# Reshaping an antibody against a CheW-like domain-containing protein

A lone tyrosine, set in a helix, is the only aromatic residue at this site on a CheW-like domain-containing protein from Acinetobacter wuhouensis. The binder was an antibody Fv, numbered sequentially along each chain.

Target: MLVKDNFLGIIDQNDLCIQFMVNHDHSILVDIPIPELDGSYTKNTTLIGALQIVYELDAMIQIEDIDNLQFEKW

Starting heavy and light chains: VH: QVQLKESGPGLVAPSQSLSITCTVSGFSLTDYRVNWIRQPPGKGLEWLGMIYSYGRTAYNSALKSRLSITKDNSKSQVFLKMNSLQTDDTARYYCARTNSIGSDDNYDVYWGQGTLVTVSA VL: DIQMTQTTSSLSASLGDRVTISCRASHDVVFLLNWYQQKPDGTLKLLIYYIDQLKSGVPSRFSGSGSGTDYSLTISNLEQEDVATYFCQQRRKTPYTFGGGTKLEIK

In silico complex, binder last:
């Protein structure tokens, strides 16, 4: 369950992580840290979009499966 | 405007292969999934498989050994190939666009008009 | 595989009636359930996505409901243009299976 200032993290078997945080406007920030690139793939989506991501993930996260990610350097 | 149109052979002999082309316009194949669905005359809809925006495929396990879905992004075409046709493969074949995972676009499913394929000796 | 069942294959009703078409899943599909309309000429369109979200341009007399494994499409105030076959589809897990369809006729 996601509420304001809460987040959910899912980690695959290669330690790749997808994080979900509730923004102030109730949209969901999706954040996939890539430490070797010193940055993250991110997007904002709806609750339904975030749940779609959660339920359609394979055991290995495929970044290309997720529409409209932007890369943001730290 | 989003459009999908199937083009197939019409009539195919048993044991031969089926090839159908879905030509799309109004969107990029790099942004959306394309599904293949068929409907035998007077029967329901059967999902055959899809190709993801990035090129991976998923197939109905009952048909996986006979199916191949590929695409050419630059030509806006998706291809369905089915081997070893039998008469019960007679159906109207549709392609349909669905959103990629977590899409920001308004949710929709756009269908082509379908193309009839008859498998007959 | 998730099996989708529409036990009513054919349904006859009068203009202005309210009808409900049922769809049952063998497994919980959470919210990933769509309804489609197929006109007699074979053309298909999305009516409802995510159980109860009405697609833009679809008349408000169409509504969806349900949870878990049990889902319904309701059409109030039937019109002649509603003569069609209606399919549910789950999109939780591949293969994205359809119900067998419910053919609606106006008597």

All structures, and all judgments of whether a replacement raised, lowered or preserved binding, came from computation rather than measurement. Each variant was built on the running best and compared with it.

## Heavy arginine 56 to isoleucine and serine 103 to asparagine; light arginine 92 to tyrosine

This variant was less likely to bind, by the model. Neither it nor the starting design had a reliable placement on the target, so contacts could not explain the difference.

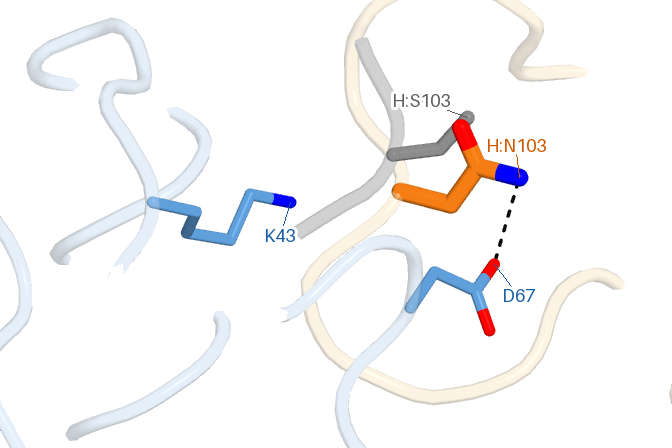
Heavy serine 103 to asparagine, with the old side chain gray, the new one orange, and target Lys43 and Asp67 blue. These views use one predicted model apiece and draw its polar contacts as dashes; only those that persist from model to model count as bonds in the text.

## Heavy serine 100 to histidine and isoleucine 101 to arginine; light phenylalanine 31 to valine

The modelled interaction got weaker. Heavy CDR-H3 gained polar bulk and light CDR-L1 lost a ring, but the binding mode remained uncertain.

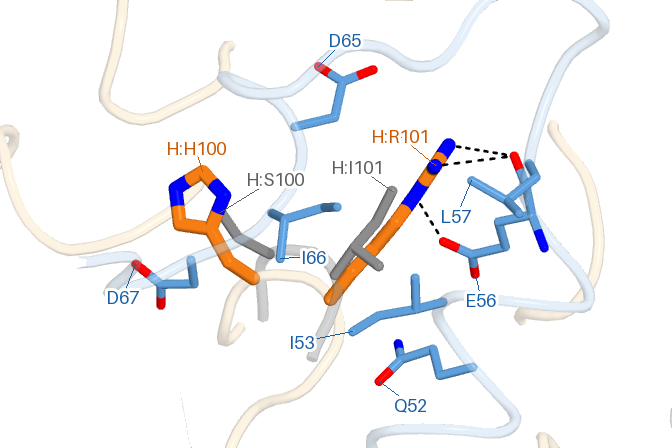
Heavy serine 100 to histidine and isoleucine 101 to arginine, with target Gln52, Glu56 and Asp67.

## Heavy serine 53 to isoleucine and glycine 102 to leucine; light leucine 32 to tryptophan

These larger, hydrophobic side chains were expected to hurt. No dependable structure showed why.

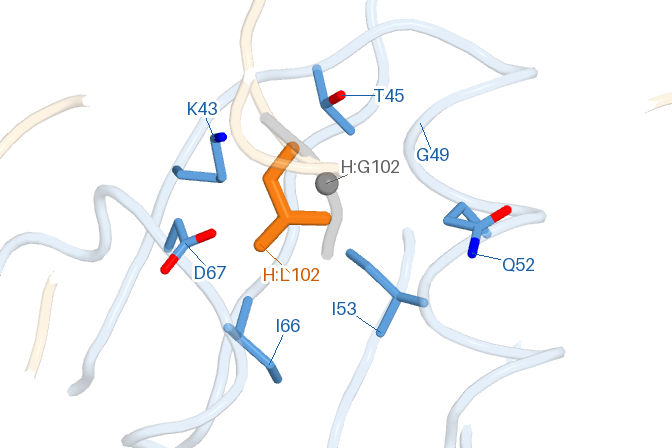
Heavy glycine 102 to leucine, with target Lys43, Thr45 and Gln52.

## Heavy isoleucine 101 to arginine and glycine 102 to serine; light phenylalanine 31 to serine

This more polar set was predicted to diminish binding. Its position on the target was also unresolved.

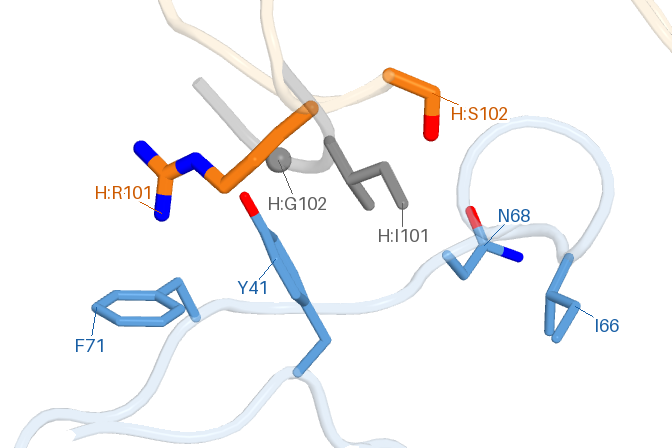
Heavy isoleucine 101 to arginine and glycine 102 to serine, overlaid, with target Tyr41, Ile66 and Asn68.

## Heavy arginine 33 to threonine, arginine 56 to tyrosine, isoleucine 101 to threonine and glycine 102 to arginine

Predicted binding fell, again without interpretable contacts. The starting design remained the running best.

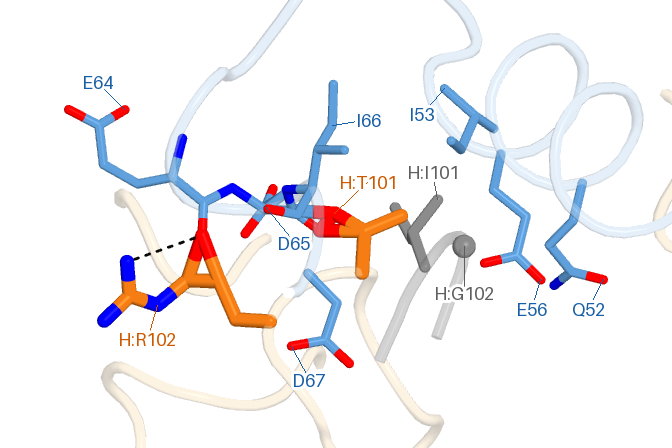
Heavy isoleucine 101 to threonine and glycine 102 to arginine, with target Glu56, Asp65 and Asp67.

## Heavy aspartate 31 to asparagine, tyrosine 52 to arginine and tyrosine 54 to serine

The modelled interaction got stronger, and this variant became the running best. A credible pose emerged: in CDR-H2, heavy Arg52 formed a salt bridge with target Asp65, while heavy Ser54 hydrogen-bonded to that aspartate and rested against target Glu64. Heavy Asn31 made no lasting contact. Adding positive charge and removing negative charge plausibly suited this acidic patch.

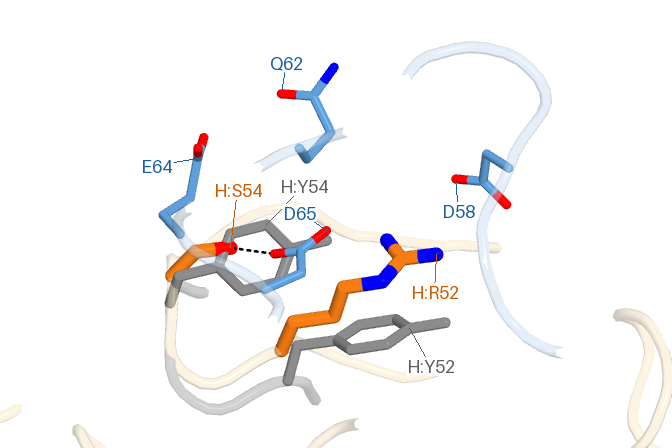
Heavy tyrosine 52 to arginine and tyrosine 54 to serine, with target Glu64 and Asp65.

## Heavy arginine 33 to threonine, isoleucine 101 to proline and serine 103 to proline

Together these were predicted to boost binding, and were carried forward. The antibody shifted. Heavy position 33 traded a salt bridge with target Glu56 for hydrogen bonds to target Asp67, which heavy Ser53 also engaged.

Heavy residues 101 and 103 both left Asp67: the Pro101 backbone bonded to target Thr45, and Pro103 lay against target Asn44 and Thr45. Proline restricts backbone motion and may have steadied CDR-H3, though no replacement was tested alone.

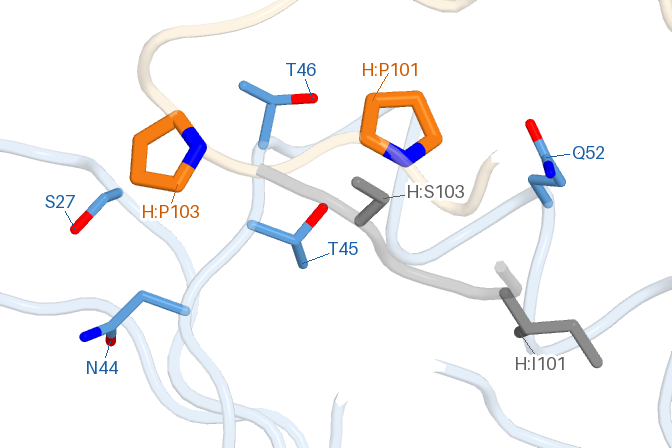
Heavy isoleucine 101 and serine 103 to proline, overlaid, with target Asn44 and Thr45.

## Heavy arginine 52 to tyrosine, serine 54 to arginine and glycine 102 to serine

The variant was far less likely to bind, by the model, and had no trustworthy pose. Heavy Arg52 had paired with target Asp65, and heavy Ser54 had bonded to the target Glu64 backbone. An arginine two positions along apparently could not compensate.

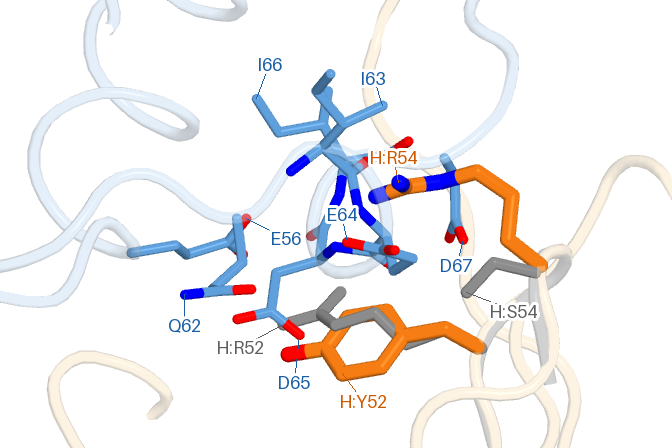
Heavy arginine 52 to tyrosine and serine 54 to arginine, overlaid, with target Glu64 and Asp65.

## Heavy arginine 52 to tyrosine, serine 100 to threonine and proline 103 to alanine

Predicted binding dropped sharply. Heavy Tyr52 hydrogen-bonded to target Glu56 but, being neutral, could not keep the Asp65 salt bridge. The antibody moved, and heavy residues 100 and 103 left target Lys43, Asn44 and Thr45 for Asp67. That aspartate lost hydrogen bonds from heavy Thr33 and Ser53.

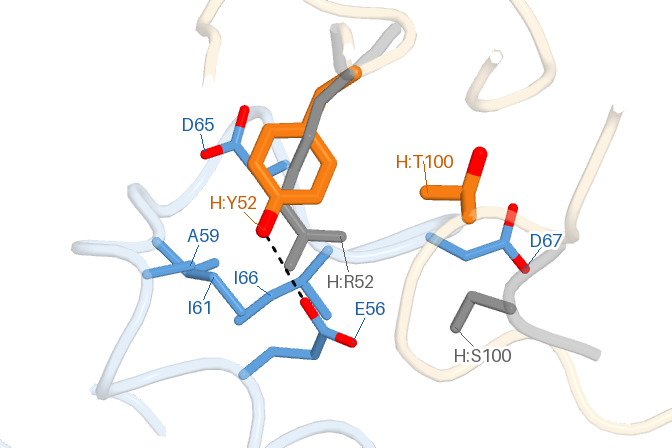
Heavy arginine 52 to tyrosine and serine 100 to threonine, overlaid, with target Glu56, Asp65 and Asp67.

## Heavy serine 100 to histidine; light valine 30 to alanine and arginine 91 to phenylalanine

This combination was expected to help and became the running best. Heavy Ser100 had only bonded to target Lys43. Histidine kept a backbone link there, nestled against target Gln52, Ile53 and Ile66, and hydrogen-bonded to target Glu56 and the Asp67 backbone. Its polar ring seemed suited to this mixed surface, although the same replacement had been part of an earlier setback, before a pose was established.

Light Phe91 reached target Gln52, where arginine had made no stable contact, and light Ala30 still touched target Tyr55. Heavy Arg52 gained a salt bridge with Glu56.

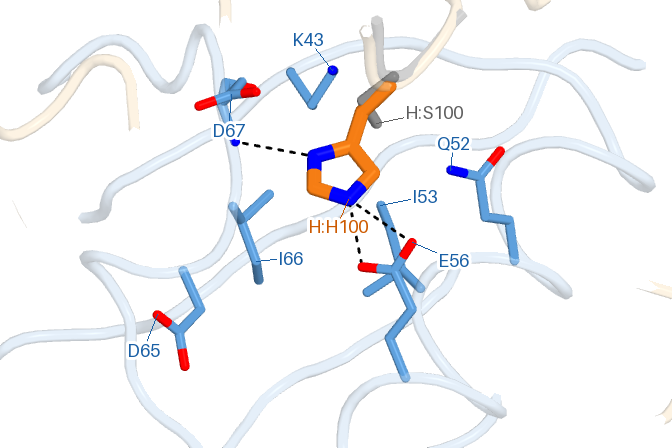
Heavy serine 100 to histidine, with target Gln52, Ile53, Glu56 and Ile66.

## Heavy serine 53 to lysine and tyrosine 107 to glutamine; light lysine 93 to tyrosine

The modelled interaction got much weaker, and the pose became uncertain. Heavy Ser53 had sat against target Asp67, and heavy Tyr107 against target Gln52. Despite its complementary charge, lysine may have been too long for position 53.

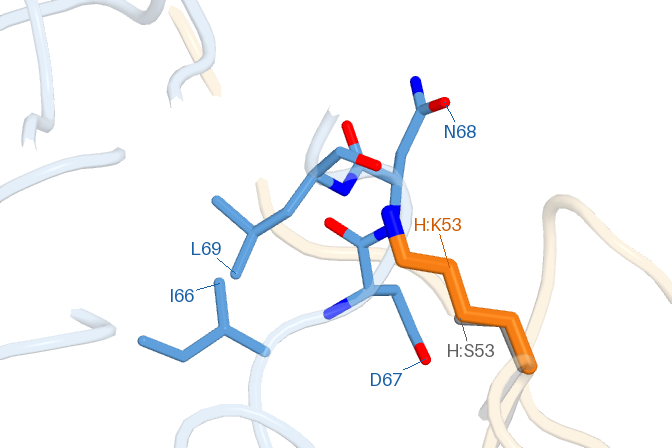
Heavy serine 53 to lysine, overlaid, with target Ile66, Asp67 and Asn68.

## Heavy tyrosine 32 to phenylalanine, serine 53 to asparagine and glycine 102 to serine

These were expected to hurt considerably. Heavy Asn53 bonded to target Asn68 instead of Asp67, while heavy Asn31 lost Asn68 and heavy Thr33 lost its backbone bond to Asp67. Heavy positions 32 and 102 had little contact before or after, so crowding at 53 was a plausible cause.

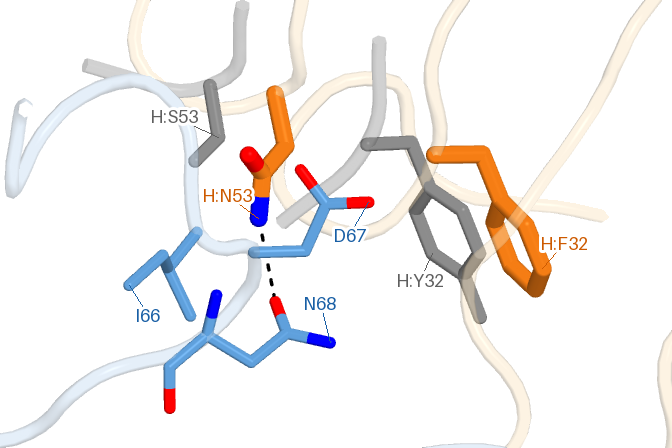
Heavy tyrosine 32 to phenylalanine and serine 53 to asparagine, with target Asp67 and Asn68.

## Heavy asparagine 31 to serine, arginine 52 to tyrosine and histidine 100 to serine

By the model, binding became much less likely. Heavy Ser31 let go of target Asn68, and heavy Tyr52 lacked arginine's salt bridge to target Glu56. Heavy Ser100 bonded to target Asp67 but no longer covered Gln52, Ile53 or Ile66, so both charge pairing and packing appeared to suffer.

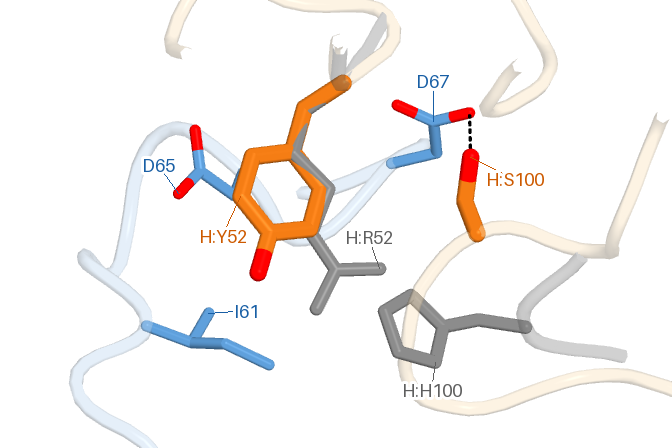
Heavy arginine 52 to tyrosine and histidine 100 to serine, overlaid, with target Ile61, Asp65 and Asp67.

## Heavy tyrosine 32 to arginine and serine 53 to tyrosine; light lysine 93 to leucine

The set was predicted to diminish binding greatly. Heavy Tyr53 spread over target Glu64 and Ile66 and bonded to the Ile63 backbone, but gave up serine's hydrogen bonds to Asp67. Heavy Asn31 and Thr33 again lost bonds, consistent with crowding. Heavy Arg32 only grazed the target, and light Leu93 stayed clear.

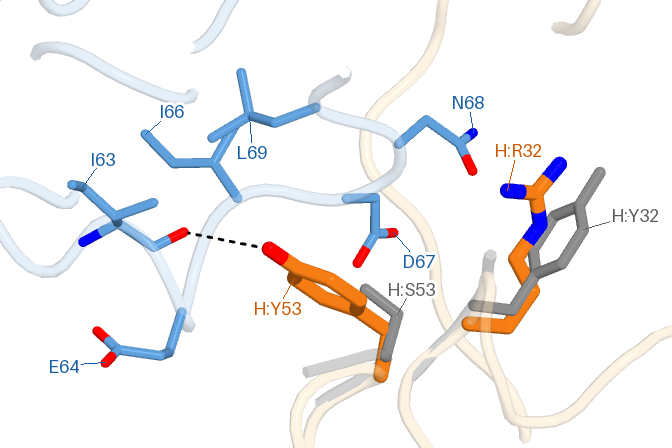
Heavy tyrosine 32 to arginine and serine 53 to tyrosine, with target Ile63, Glu64 and Asp67.

## Light phenylalanine 31 to isoleucine, leucine 32 to tyrosine and arginine 92 to valine

Modelled binding weakened markedly. Light Phe31 had covered target Ile48, Leu51, Gln52 and Tyr55 along the helix, whereas isoleucine reached only Ile48. Light Val92 lost arginine's hydrogen bond to the Tyr55 backbone. Light Tyr32 added helix contacts, but several heavy-chain hydrogen bonds disappeared, suggesting a disturbed overall fit.

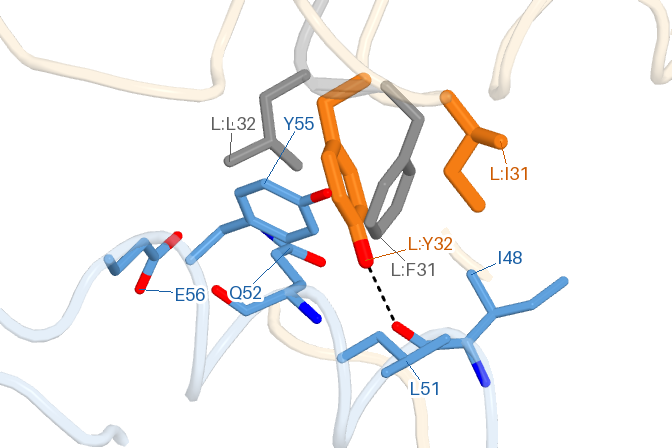
Light phenylalanine 31 to isoleucine and leucine 32 to tyrosine, with target Ile48, Leu51, Gln52 and Tyr55.

## Heavy serine 53 to glycine; light valine 29 to isoleucine, glutamine 53 to glutamate and tyrosine 96 to histidine

This variant was more likely to bind, by the model, and became the running best. Heavy Gly53 kept the backbone bond to target Asp67, so serine's hydroxyl appeared dispensable. Heavy Arg52 regained its salt bridge with target Asp65, while heavy Asn31 lost its hydrogen bond to Asn68. The light replacements made no persistent target contacts, though they may have contributed indirectly.

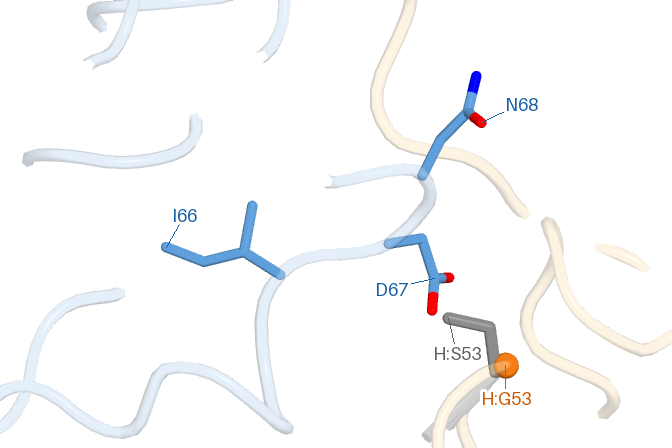
Heavy serine 53 to glycine, with target Ile66, Asp67 and Asn68.

## Heavy proline 101 to glycine and proline 103 to glycine; light leucine 32 to isoleucine

These replacements were expected to hurt badly. Heavy Gly101 still bonded to target Thr45 and added Gln52, but Gly103 merely brushed Asn44 and Thr45. Heavy His100 lost contact with target Ile66, and heavy Tyr107 with Gln52. Light Ile32 kept leucine's partners, so a looser CDR-H3 seemed the likelier explanation.

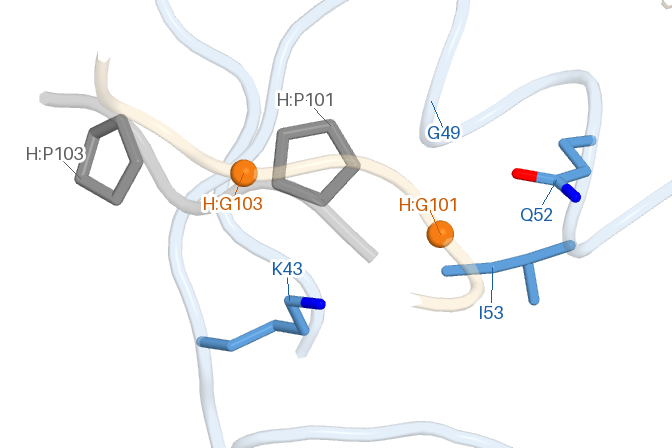
Heavy prolines 101 and 103 to glycine, overlaid, with target Lys43, Gln52 and Ile53.

## What the predictions favored

The best design overall was the variant that introduced heavy Gly53. It had a confidently modelled interface and was predicted to be far more likely to bind than the start.

Final heavy and light chains: VH: QVQLKESGPGLVAPSQSLSITCTVSGFSLTNYTVNWIRQPPGKGLEWLGMIRGSGRTAYNSALKSRLSITKDNSKSQVFLKMNSLQTDDTARYYCARTNHPGPDDNYDVYWGQGTLVTVSA VL: DIQMTQTTSSLSASLGDRVTISCRASHDIAFLLNWYQQKPDGTLKLLIYYIDELKSGVPSRFSGSGSGTDYSLTISNLEQEDVATYFCQQFRKTPHTFGGGTKLEIK

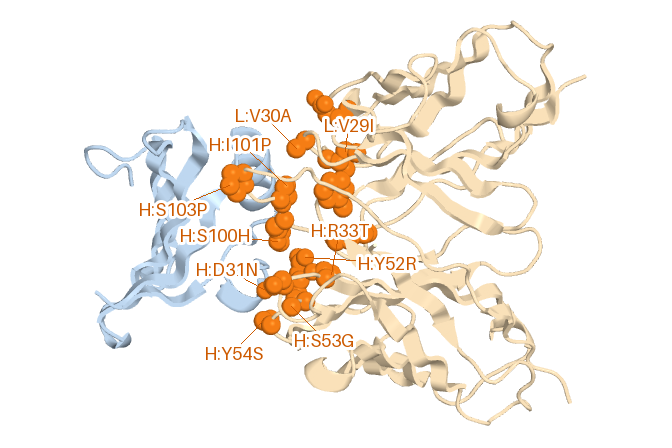
The final complex, with the target pale blue, the antibody pale orange and the replaced side chains as orange spheres.

Because replacements came in groups, individual preferences remained inferences. At the acidic patch, the predictions favored heavy Arg52 between target Glu56 and Asp65, supported by heavy Arg56 and Ser54. Target Asp67 was best served by heavy Thr33 and a very small residue at heavy 53. In CDR-H3, the model preferred polar, ring-shaped His100 against target Gln52, Ile53 and Ile66, followed by Pro101, Gly102 and Pro103 beside target Asn44 and Thr45.

Along the helix bearing target Gln52 and Tyr55, the favored design offered hydrophobic packing from light Phe31, Leu32 and Phe91 and heavy Tyr107, with hydrogen bonds from light Tyr50 and Arg92. Light Lys93 paired with target Asp58 just beyond it.

The changes to avoid, each seen only in variants with weaker predicted binding, were restoring tyrosine at heavy 52, exceeding serine's size at heavy 53, adding a side chain at heavy 102, removing the CDR-H3 prolines and losing the ring at light 31.